# Designing an antibody Fv against an AraC-family regulator

The target is an AraC-family transcriptional regulator from a Synechococcus strain.

Target sequence: MDDLGRTIFSSRSSISQSCREQVGIGPMALLKQIRLQQVHHALRHREKRQLLACDTVQEVANHFGFHSRNHFARDYRNLFGEAPRQTLARSAA

Starting Fv, numbered sequentially along each chain: VH: QVQLVQSGAEVKKPGSSVKVSCKASGGSIRFSLFSWVRQAPGQGLEWMGGIDPEPGIANYAQKFQGRVTITADESTSTAYMELSSLRSEDTAVYYCAREVYIPSTGQLKIIWGQGTMVTVSS VL: DIQMTQSPSTLSASVGDRVTITCRASQSVYSSLAWYQQKPGKAPKLLIYKASTLQSGVPSRFSGSGSGTEFTLTISSLQPDDFATYYCQQLGSPIATFGGGTKVEIK

The two are predicted to dock like this:
């Protein structure tokens, strides 16, 4: 754990500091998980997408550092059990 | 009318900490992004970090990692920045900025606070 | 962190001139780029967001273009009120970065 490892993660949704540090898994794996949760949150909430000036799944993913569509889609589905477009479609309903 | 009002100027000694507040008007900060930006005398703008108040995730520029803590309190509509282990080169004006989506106009706005002068001297 | 290189650092111009300021990002930020104007003793003022969208209340002589890594702010006909320092800011990641600034001075 480096300078960011002092951040206490009580839950993934309650993180108040940089996502570079982690407890119980490798630093890069925790950061990726946190960024995927941020993507999921933005896809669910139009207001969040408006703040980011993002309209599409690709734009939201790019903002949070996911630049490979195929890797992102697989990782997202593995974590949330659905495709990113499915999450987005529910917010549009 | 969205406004940001920051706490007053501070004079600090090296090695101490400062906590600057930024109170937002105009309702809930739930759908806002807050940033802290500083500007040393005669220098450019330097982004320090930011927070998404819901879900409370903060991100920090690498330069300030380990010394800066950014938080938000939705109940008081206030964001905070605390900078520790102060040095003379931390003397600067510290701005908060709020990115907000205004549903009634459909516009994205970035609103800046008035700035807080922090002077670090022995 | 994504680095932003802004040029020129200083620009001398006359009223009526076309002014062009550029920013280059160390990696693609797609269209997530804002431009600010700052006058001495004041907070920055947003001019343009998402590379080319003019903020409401900003005169139409200001325009922005670019995507990916290369971005341009243009003032089509410089006015006396436009002598100021200009900054780009990338917003393409959770960690934002400003360019070094361009001071536009009277010739």
């Amino acid at each position: 754990m480096d300078d960011l490892g002092r951040t206490i993660f009580s839950s993934r949704s309650s993180i108040s500091q940089s996502c570079r540090e982690q407890v119980g898994i490798g630093p890069m794996a925790l950061l990726k998980q946190i960024r995927l949760q941020q993507v999921h949150h933005a896809l669910r909430h139009r207001e969040k997408r408006q703040l980011l000036a993002c309209d599409t799944v690709q734009e939201v993913a790019n903002h949070f550092g996911f630049h490979s569509r195929n890797h992102f889609a697989r990782d997202y589905r593995n974590l949330f059990g659905e495709a990113p477009r499915q999450t987005l479609a529910r917010s549009a309903a | 009318q969205v406004q940001l009002v920051q706490s007053g100027a501070e004079v600090k000694k090296p090695g101490s900490s400062v906590k600057v507040s930024c109170k937002a008007s105009g309702g809930s900060i739930r759908f806002s992004l807050f940033s802290w930006v500083r500007q040393a005398p005669g220098q450019g703008l330097e982004w320090m970090g930011g927070i998404d108040p819901e879900p409370g995730i903060a991100n920090y520029a690498q330069k300030f990692q380990g010394r800066v803590t950014i938080t938000a309190d939705e109940s008081t509509s206030t964001a905070y920045m605390e900078l520790s282990s102060l040095r003379s080169e931390d003397t600067a004006v510290y701005y908060c900025a709020r990115e907000v989506y205004i549903p009634s106009t459909g516009q994205l706005k970035i609103i800046w606070g008035q700035g807080t002068m922090v002077t670090v001297s022995s | 962190d994504i680095q932003m290189t802004q040029s020129p650092s200083t620009l001398s111009a006359s009223v009526g001139d076309r002014v062009t300021i550029t920013c280059r990002a160390s990696q693609s930020v797609y269209s997530s780029l804002a431009w600010y104007q700052q006058k001495p003793g004041k907070a920055p003022k947003l001019l343009i967001y998402k590379a080319s969208t003019l903020q409401s209340g900003v005169p139409s002589r200001f325009s922005g273009s670019g995507s990916g890594t290369e971005f341009t702010l243009t003032i089509s006909s410089l006015q006396p009120d436009d002598f100021a320092t200009y900054y780009c800011q990338q917003l393409g990641s959770p960690i934002a970065t400003f360019g070094g600034g361009t001071k536009v001075e009277i010739k």

All structures and binding changes here are computed predictions, not measurements.

## Around target Leu51 and the light-chain edge

Problem 1. Would heavy-chain F31K/E99R be preferred over the starting design?

Solution. Yes, it is predicted to bind better and becomes the incumbent. Heavy-chain Phe31 rested against target Glu47 and Lys48; lysine instead forms a salt bridge with Glu47. Heavy-chain Arg99 keeps glutamate's contact with target Leu51 and adds a hydrogen bond to its backbone. Positive side chains may suit this patch, though neither mutation is isolated and the pose shifts.

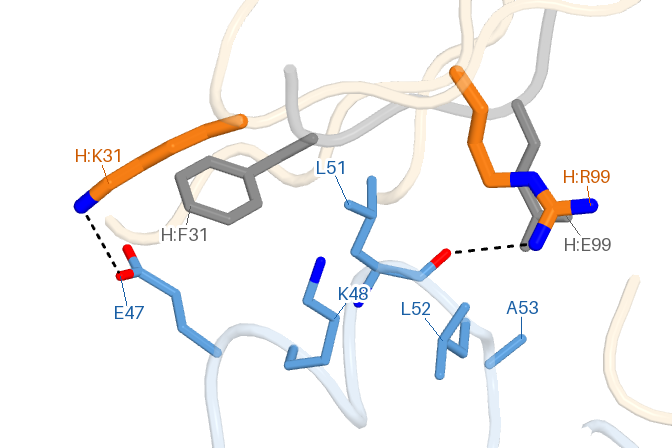
Heavy-chain F31K/E99R, with old side chains gray, new ones orange, and target Glu47, Lys48 and Leu51 blue. These views use one predicted model apiece and draw its polar contacts as dashes; the description keeps to bonds found in a majority of the models.

Problem 2. Does light-chain S31G/Y49F outperform the incumbent?

Solution. No, they are predicted to perform alike, so the incumbent stays. Light-chain position 31 only grazes target Glu59 either way, and framework position 49 makes no lasting contact, suggesting both hydroxyls are dispensable.

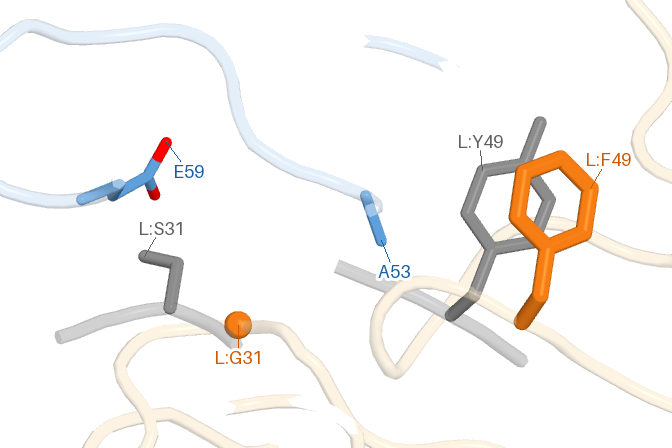
Light-chain S31G/Y49F with target Ala53 and Glu59.

Problem 3. Is heavy-chain I110T with light-chain L91E better, worse or the same?

Solution. The same in predicted binding, and neither is kept. Light-chain position 91 hydrogen-bonds to target His63 through its backbone, as glutamate can too. Heavy-chain position 110 has no stable contact, while heavy-chain Arg99 loses its hydrogen bond without apparent cost.

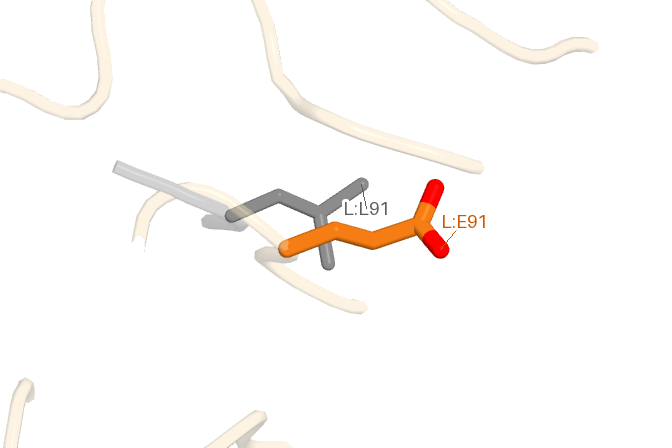
Light-chain L91E, with no target residue close enough to draw.

Problem 4. Up, down or flat: how does heavy-chain R99N with light-chain G92R/I95P affect binding?

Solution. Sharply down in the prediction, so the incumbent stays. The shorter heavy-chain Asn99 hardly reaches target Leu51, and heavy-chain Lys31 loses its salt bridge. Light-chain Arg92 gains contact with target Glu59, but light-chain Pro95 gives up target Thr7. The losses probably outweigh the gains.

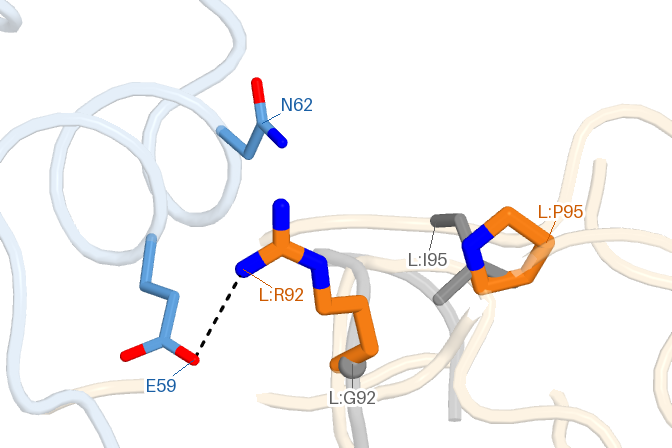
Light-chain G92R/I95P with target Glu59 and Asn62, the old binder overlaid on the new pose.

Problem 5. Following heavy-chain R99K and light-chain I95L, how does the design compare?

Solution. It is expected to bind comparably and is not kept. Heavy-chain Lys99 lies against target Leu51 without the hydrogen bond, suggesting that length and charge matter more. Light-chain Leu95 loses target Thr7, so that contact seems expendable.

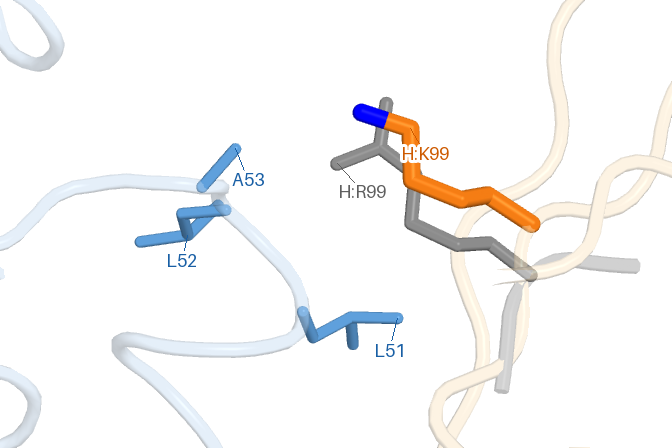
Heavy-chain R99K with target Leu51, Leu52 and Ala53.

Problem 6. Would heavy-chain K31H/N59L be preferred over the incumbent?

Solution. No, the incumbent is predicted to bind better and stays. Heavy-chain His31, usually neutral, loses the salt bridge to target Glu47. Heavy-chain Asn59 touched target Thr7 and hydrogen-bonded to target Arg35; nonpolar leucine does neither. Either polar loss could be responsible.

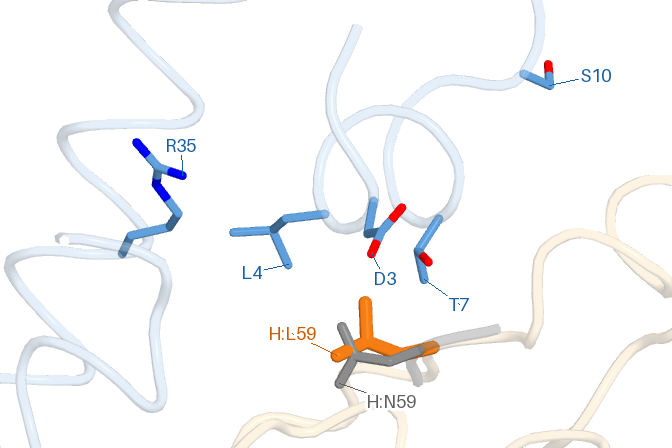
Heavy-chain N59L with target Thr7, Ser10 and Arg35.

Problem 7. Does heavy-chain L108F with light-chain G92N outperform the incumbent?

Solution. No, it underperforms in the model and is dropped. Heavy-chain Leu108 nestles against target Leu51, whereas phenylalanine only brushes target Gln50 and Leu51, perhaps because the rigid ring fits poorly. Light-chain Asn92, like glycine, makes only glancing contacts.

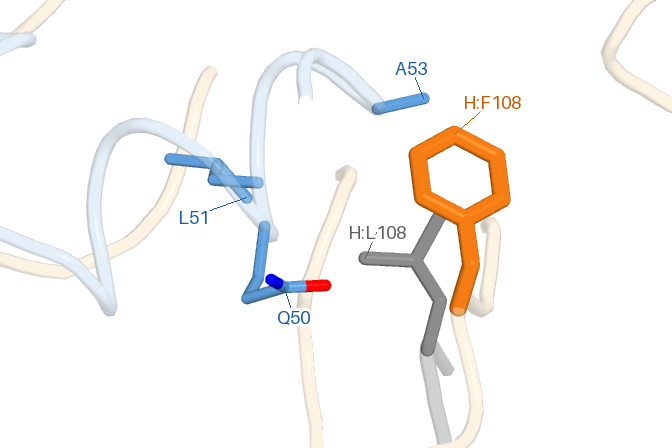
Heavy-chain L108F with target Gln50, Leu51 and Ala53.

Problem 8. Is heavy-chain L33Y/L108F with light-chain S93G better, worse or the same?

Solution. Far worse in predicted binding, so the incumbent stays. Both heavy-chain leucines pressed against target Leu51; now the tyrosine only skims it and the phenylalanine meets target Ala53. Heavy-chain Lys31 also loses its salt bridge, while light-chain position 93 remains marginal. Aromatic bulk probably disrupts a snug leucine cluster.

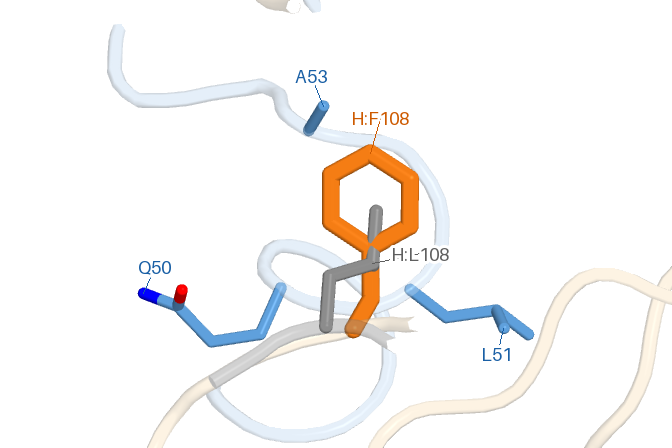
Heavy-chain L108F beside target Gln50, Leu51 and Ala53.

## Target His63 and the Arg46–Leu51 helix

Problem 9. Up, down or flat: how does heavy-chain I110V with light-chain P94I affect binding?

Solution. Up, by prediction, making this the incumbent. Light-chain Pro94 touched target His63; isoleucine also reaches target Arg35 and Phe64 and forms a backbone-to-backbone hydrogen bond with His63. Proline lacks an amide hydrogen and constrains the loop, so replacing it plausibly helps. Heavy-chain position 110 still lacks stable contact, though an indirect contribution is possible.

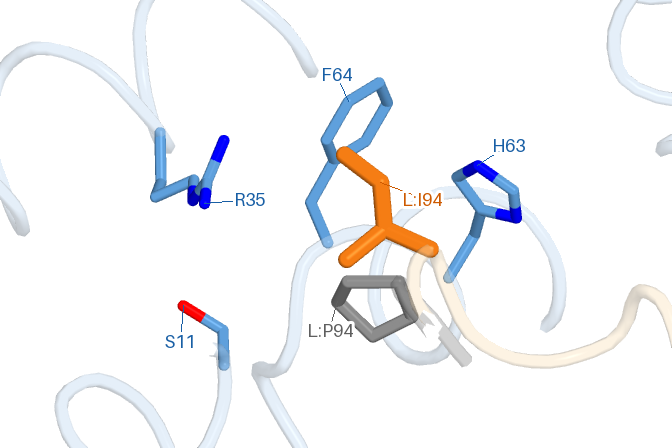
Light-chain P94I with target Arg35, His63 and Phe64, the old binder overlaid on the new pose.

Problem 10. Following heavy-chain R99Y/Y101H, how does the design compare?

Solution. It is predicted to bind worse and is dropped. Heavy-chain Tyr99 loses arginine's packing and hydrogen bond at target Leu51. Heavy-chain His101 retains target Gln50 and Leu51 but loses the hydrogen bond to Arg46 and contact with Glu47, perhaps through shorter reach.

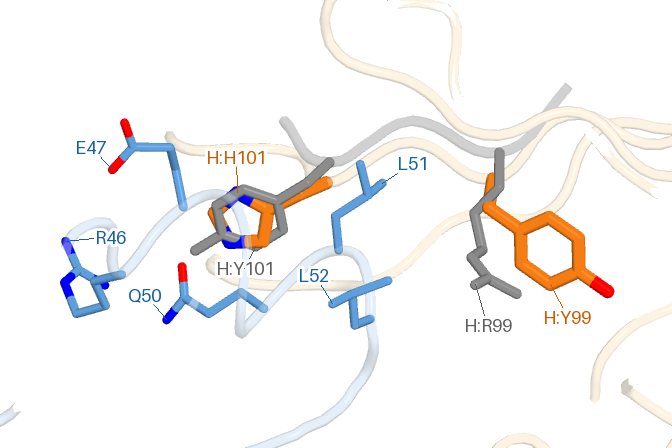
Heavy-chain R99Y/Y101H with target Arg46, Glu47, Gln50 and Leu51.

Problem 11. Would heavy-chain K31A/D52L with light-chain S93A be preferred?

Solution. No, the incumbent is expected to bind far better and stays. Replacing heavy-chain Asp52 removes a salt bridge to target Lys48, and heavy-chain Glu54 loses its bridge too. Both alanines replace residues that scarcely touch the target in this incumbent, so the unpaired target lysine is the likeliest cause.

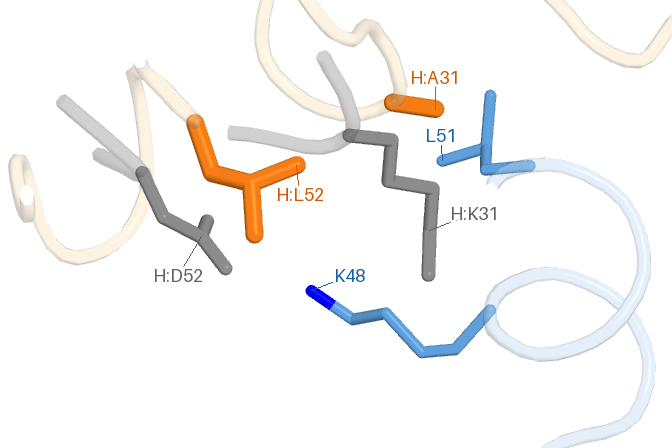
Heavy-chain K31A/D52L with target Lys48 and Leu51.

## The light-chain loops and their heavy-chain neighbors

Problem 12. Does heavy-chain R99K with light-chain Y30F outperform the incumbent?

Solution. No, their modelled binding is alike, and the incumbent stays. Light-chain Phe30 preserves tyrosine's packing against target Gln58, Glu59 and Asn62, suggesting the ring suffices. Heavy-chain Lys99 again contacts target Leu51 without hydrogen-bonding.

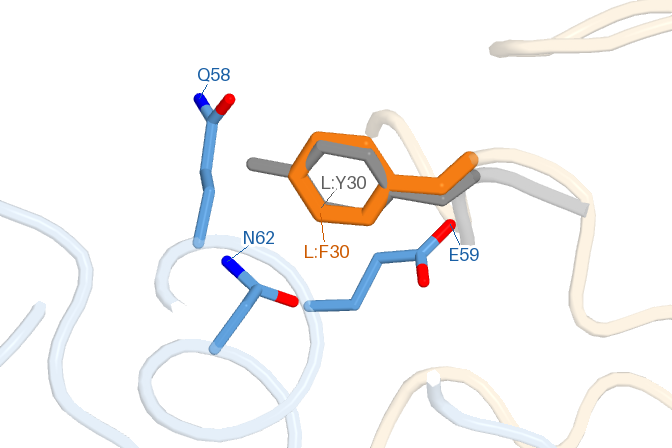
Light-chain Y30F with target Gln58, Glu59 and Asn62.

Problem 13. Is heavy-chain P53V/V100W with light-chain L91M better, worse or the same?

Solution. Better in predicted binding, and it becomes the incumbent. Before and after, heavy-chain position 53 has no lasting contact, heavy-chain position 100 grazes target Leu51, and light-chain position 91 hydrogen-bonds through its backbone to target His63. The contacts do not explain the gain.

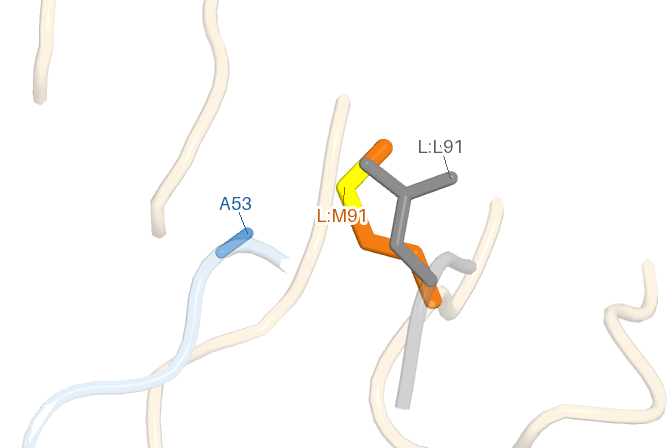
Light-chain L91M with target Ala53.

Problem 14. Up, down or flat: how does heavy-chain W100I with light-chain I94L affect binding?

Solution. Flat in the model, so neither is kept. Light-chain Leu94 preserves the backbone bond to target His63 and packing against His63 and Phe64, and also reaches target Arg35. Either branched hydrophobic residue seems suitable. Heavy-chain position 100 remains peripheral.

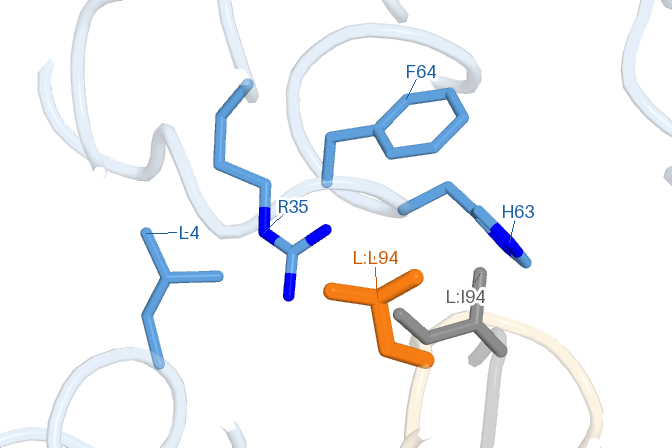
Light-chain I94L with target Arg35, His63 and Phe64.

Problem 15. Following heavy-chain K31Y/W100T and light-chain I94P, how does the design compare?

Solution. It is predicted to bind worse and is dropped. Light-chain Pro94 still touches target His63 but forfeits the backbone bond and contact with target Phe64. Both heavy-chain positions make only faint contact before and after, so proline is the likeliest cause, consistent with design 9.

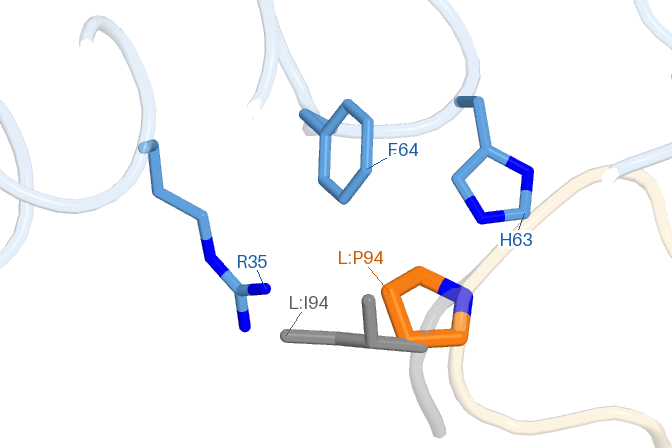
Light-chain I94P with target Arg35, His63 and Phe64.

Problem 16. Would heavy-chain I57S/R99Y be preferred over the incumbent?

Solution. No, the incumbent is predicted to bind far better and stays. Heavy-chain Ser57 trades isoleucine's packing against target Gln38 for a hydrogen bond, and heavy-chain Tyr99 loses the bond to the backbone of target Leu51. New polar contacts, including a restored salt bridge from heavy-chain Lys31, apparently cannot compensate.

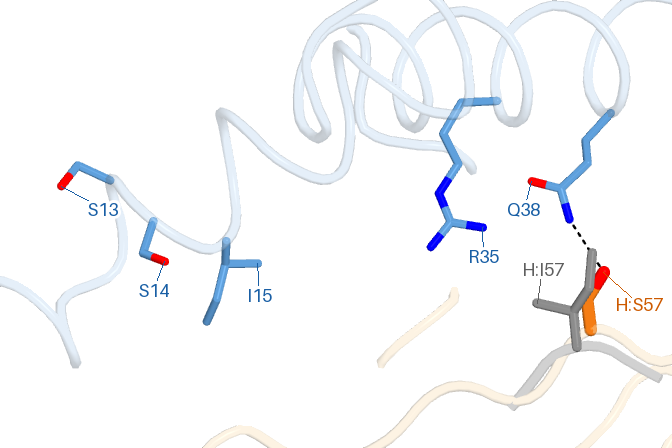
Heavy-chain I57S with target Ile15, Arg35 and Gln38.

## The whole interface

Design 13 is the best overall, with far better predicted binding than the start. It carries heavy-chain F31K/P53V/E99R/V100W/I110V and light-chain L91M/P94I.

Final sequence: VH: QVQLVQSGAEVKKPGSSVKVSCKASGGSIRKSLFSWVRQAPGQGLEWMGGIDVEPGIANYAQKFQGRVTITADESTSTAYMELSSLRSEDTAVYYCARRWYIPSTGQLKVIWGQGTMVTVSS VL: DIQMTQSPSTLSASVGDRVTITCRASQSVYSSLAWYQQKPGKAPKLLIYKASTLQSGVPSRFSGSGSGTEFTLTISSLQPDDFATYYCQQMGSIIATFGGGTKVEIK

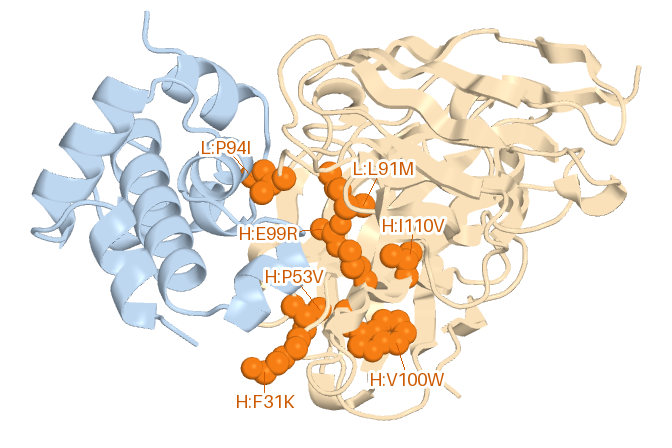
The final complex, with the target pale blue, the binder pale orange and mutated side chains as orange spheres.

Because mutations always come in groups, preferences at single positions are inferences.

On the heavy chain, the predictions favor surrounding target Leu51 with Leu33, Leu108 and a long, positive side chain at 99. They favor acidic heavy-chain Asp52 and Glu54 facing target Lys48. Heavy-chain Ile57, Asn59 and Tyr101 appear worth keeping against target Gln38, Arg35 and Arg46, respectively. Heavy-chain Lys31 may help, though its salt bridge comes and goes.

On the light chain, they favor isoleucine or leucine at 94, beside target His63 and Phe64, and accept either tyrosine or phenylalanine at 30. Light-chain position 91 bonds through its backbone and tolerates varied side chains.

The predictions disfavor designs with aromatics at heavy-chain 33 or 108, asparagine or tyrosine at heavy-chain 99, leucine in place of the acid at heavy-chain 52, or proline at light-chain 94.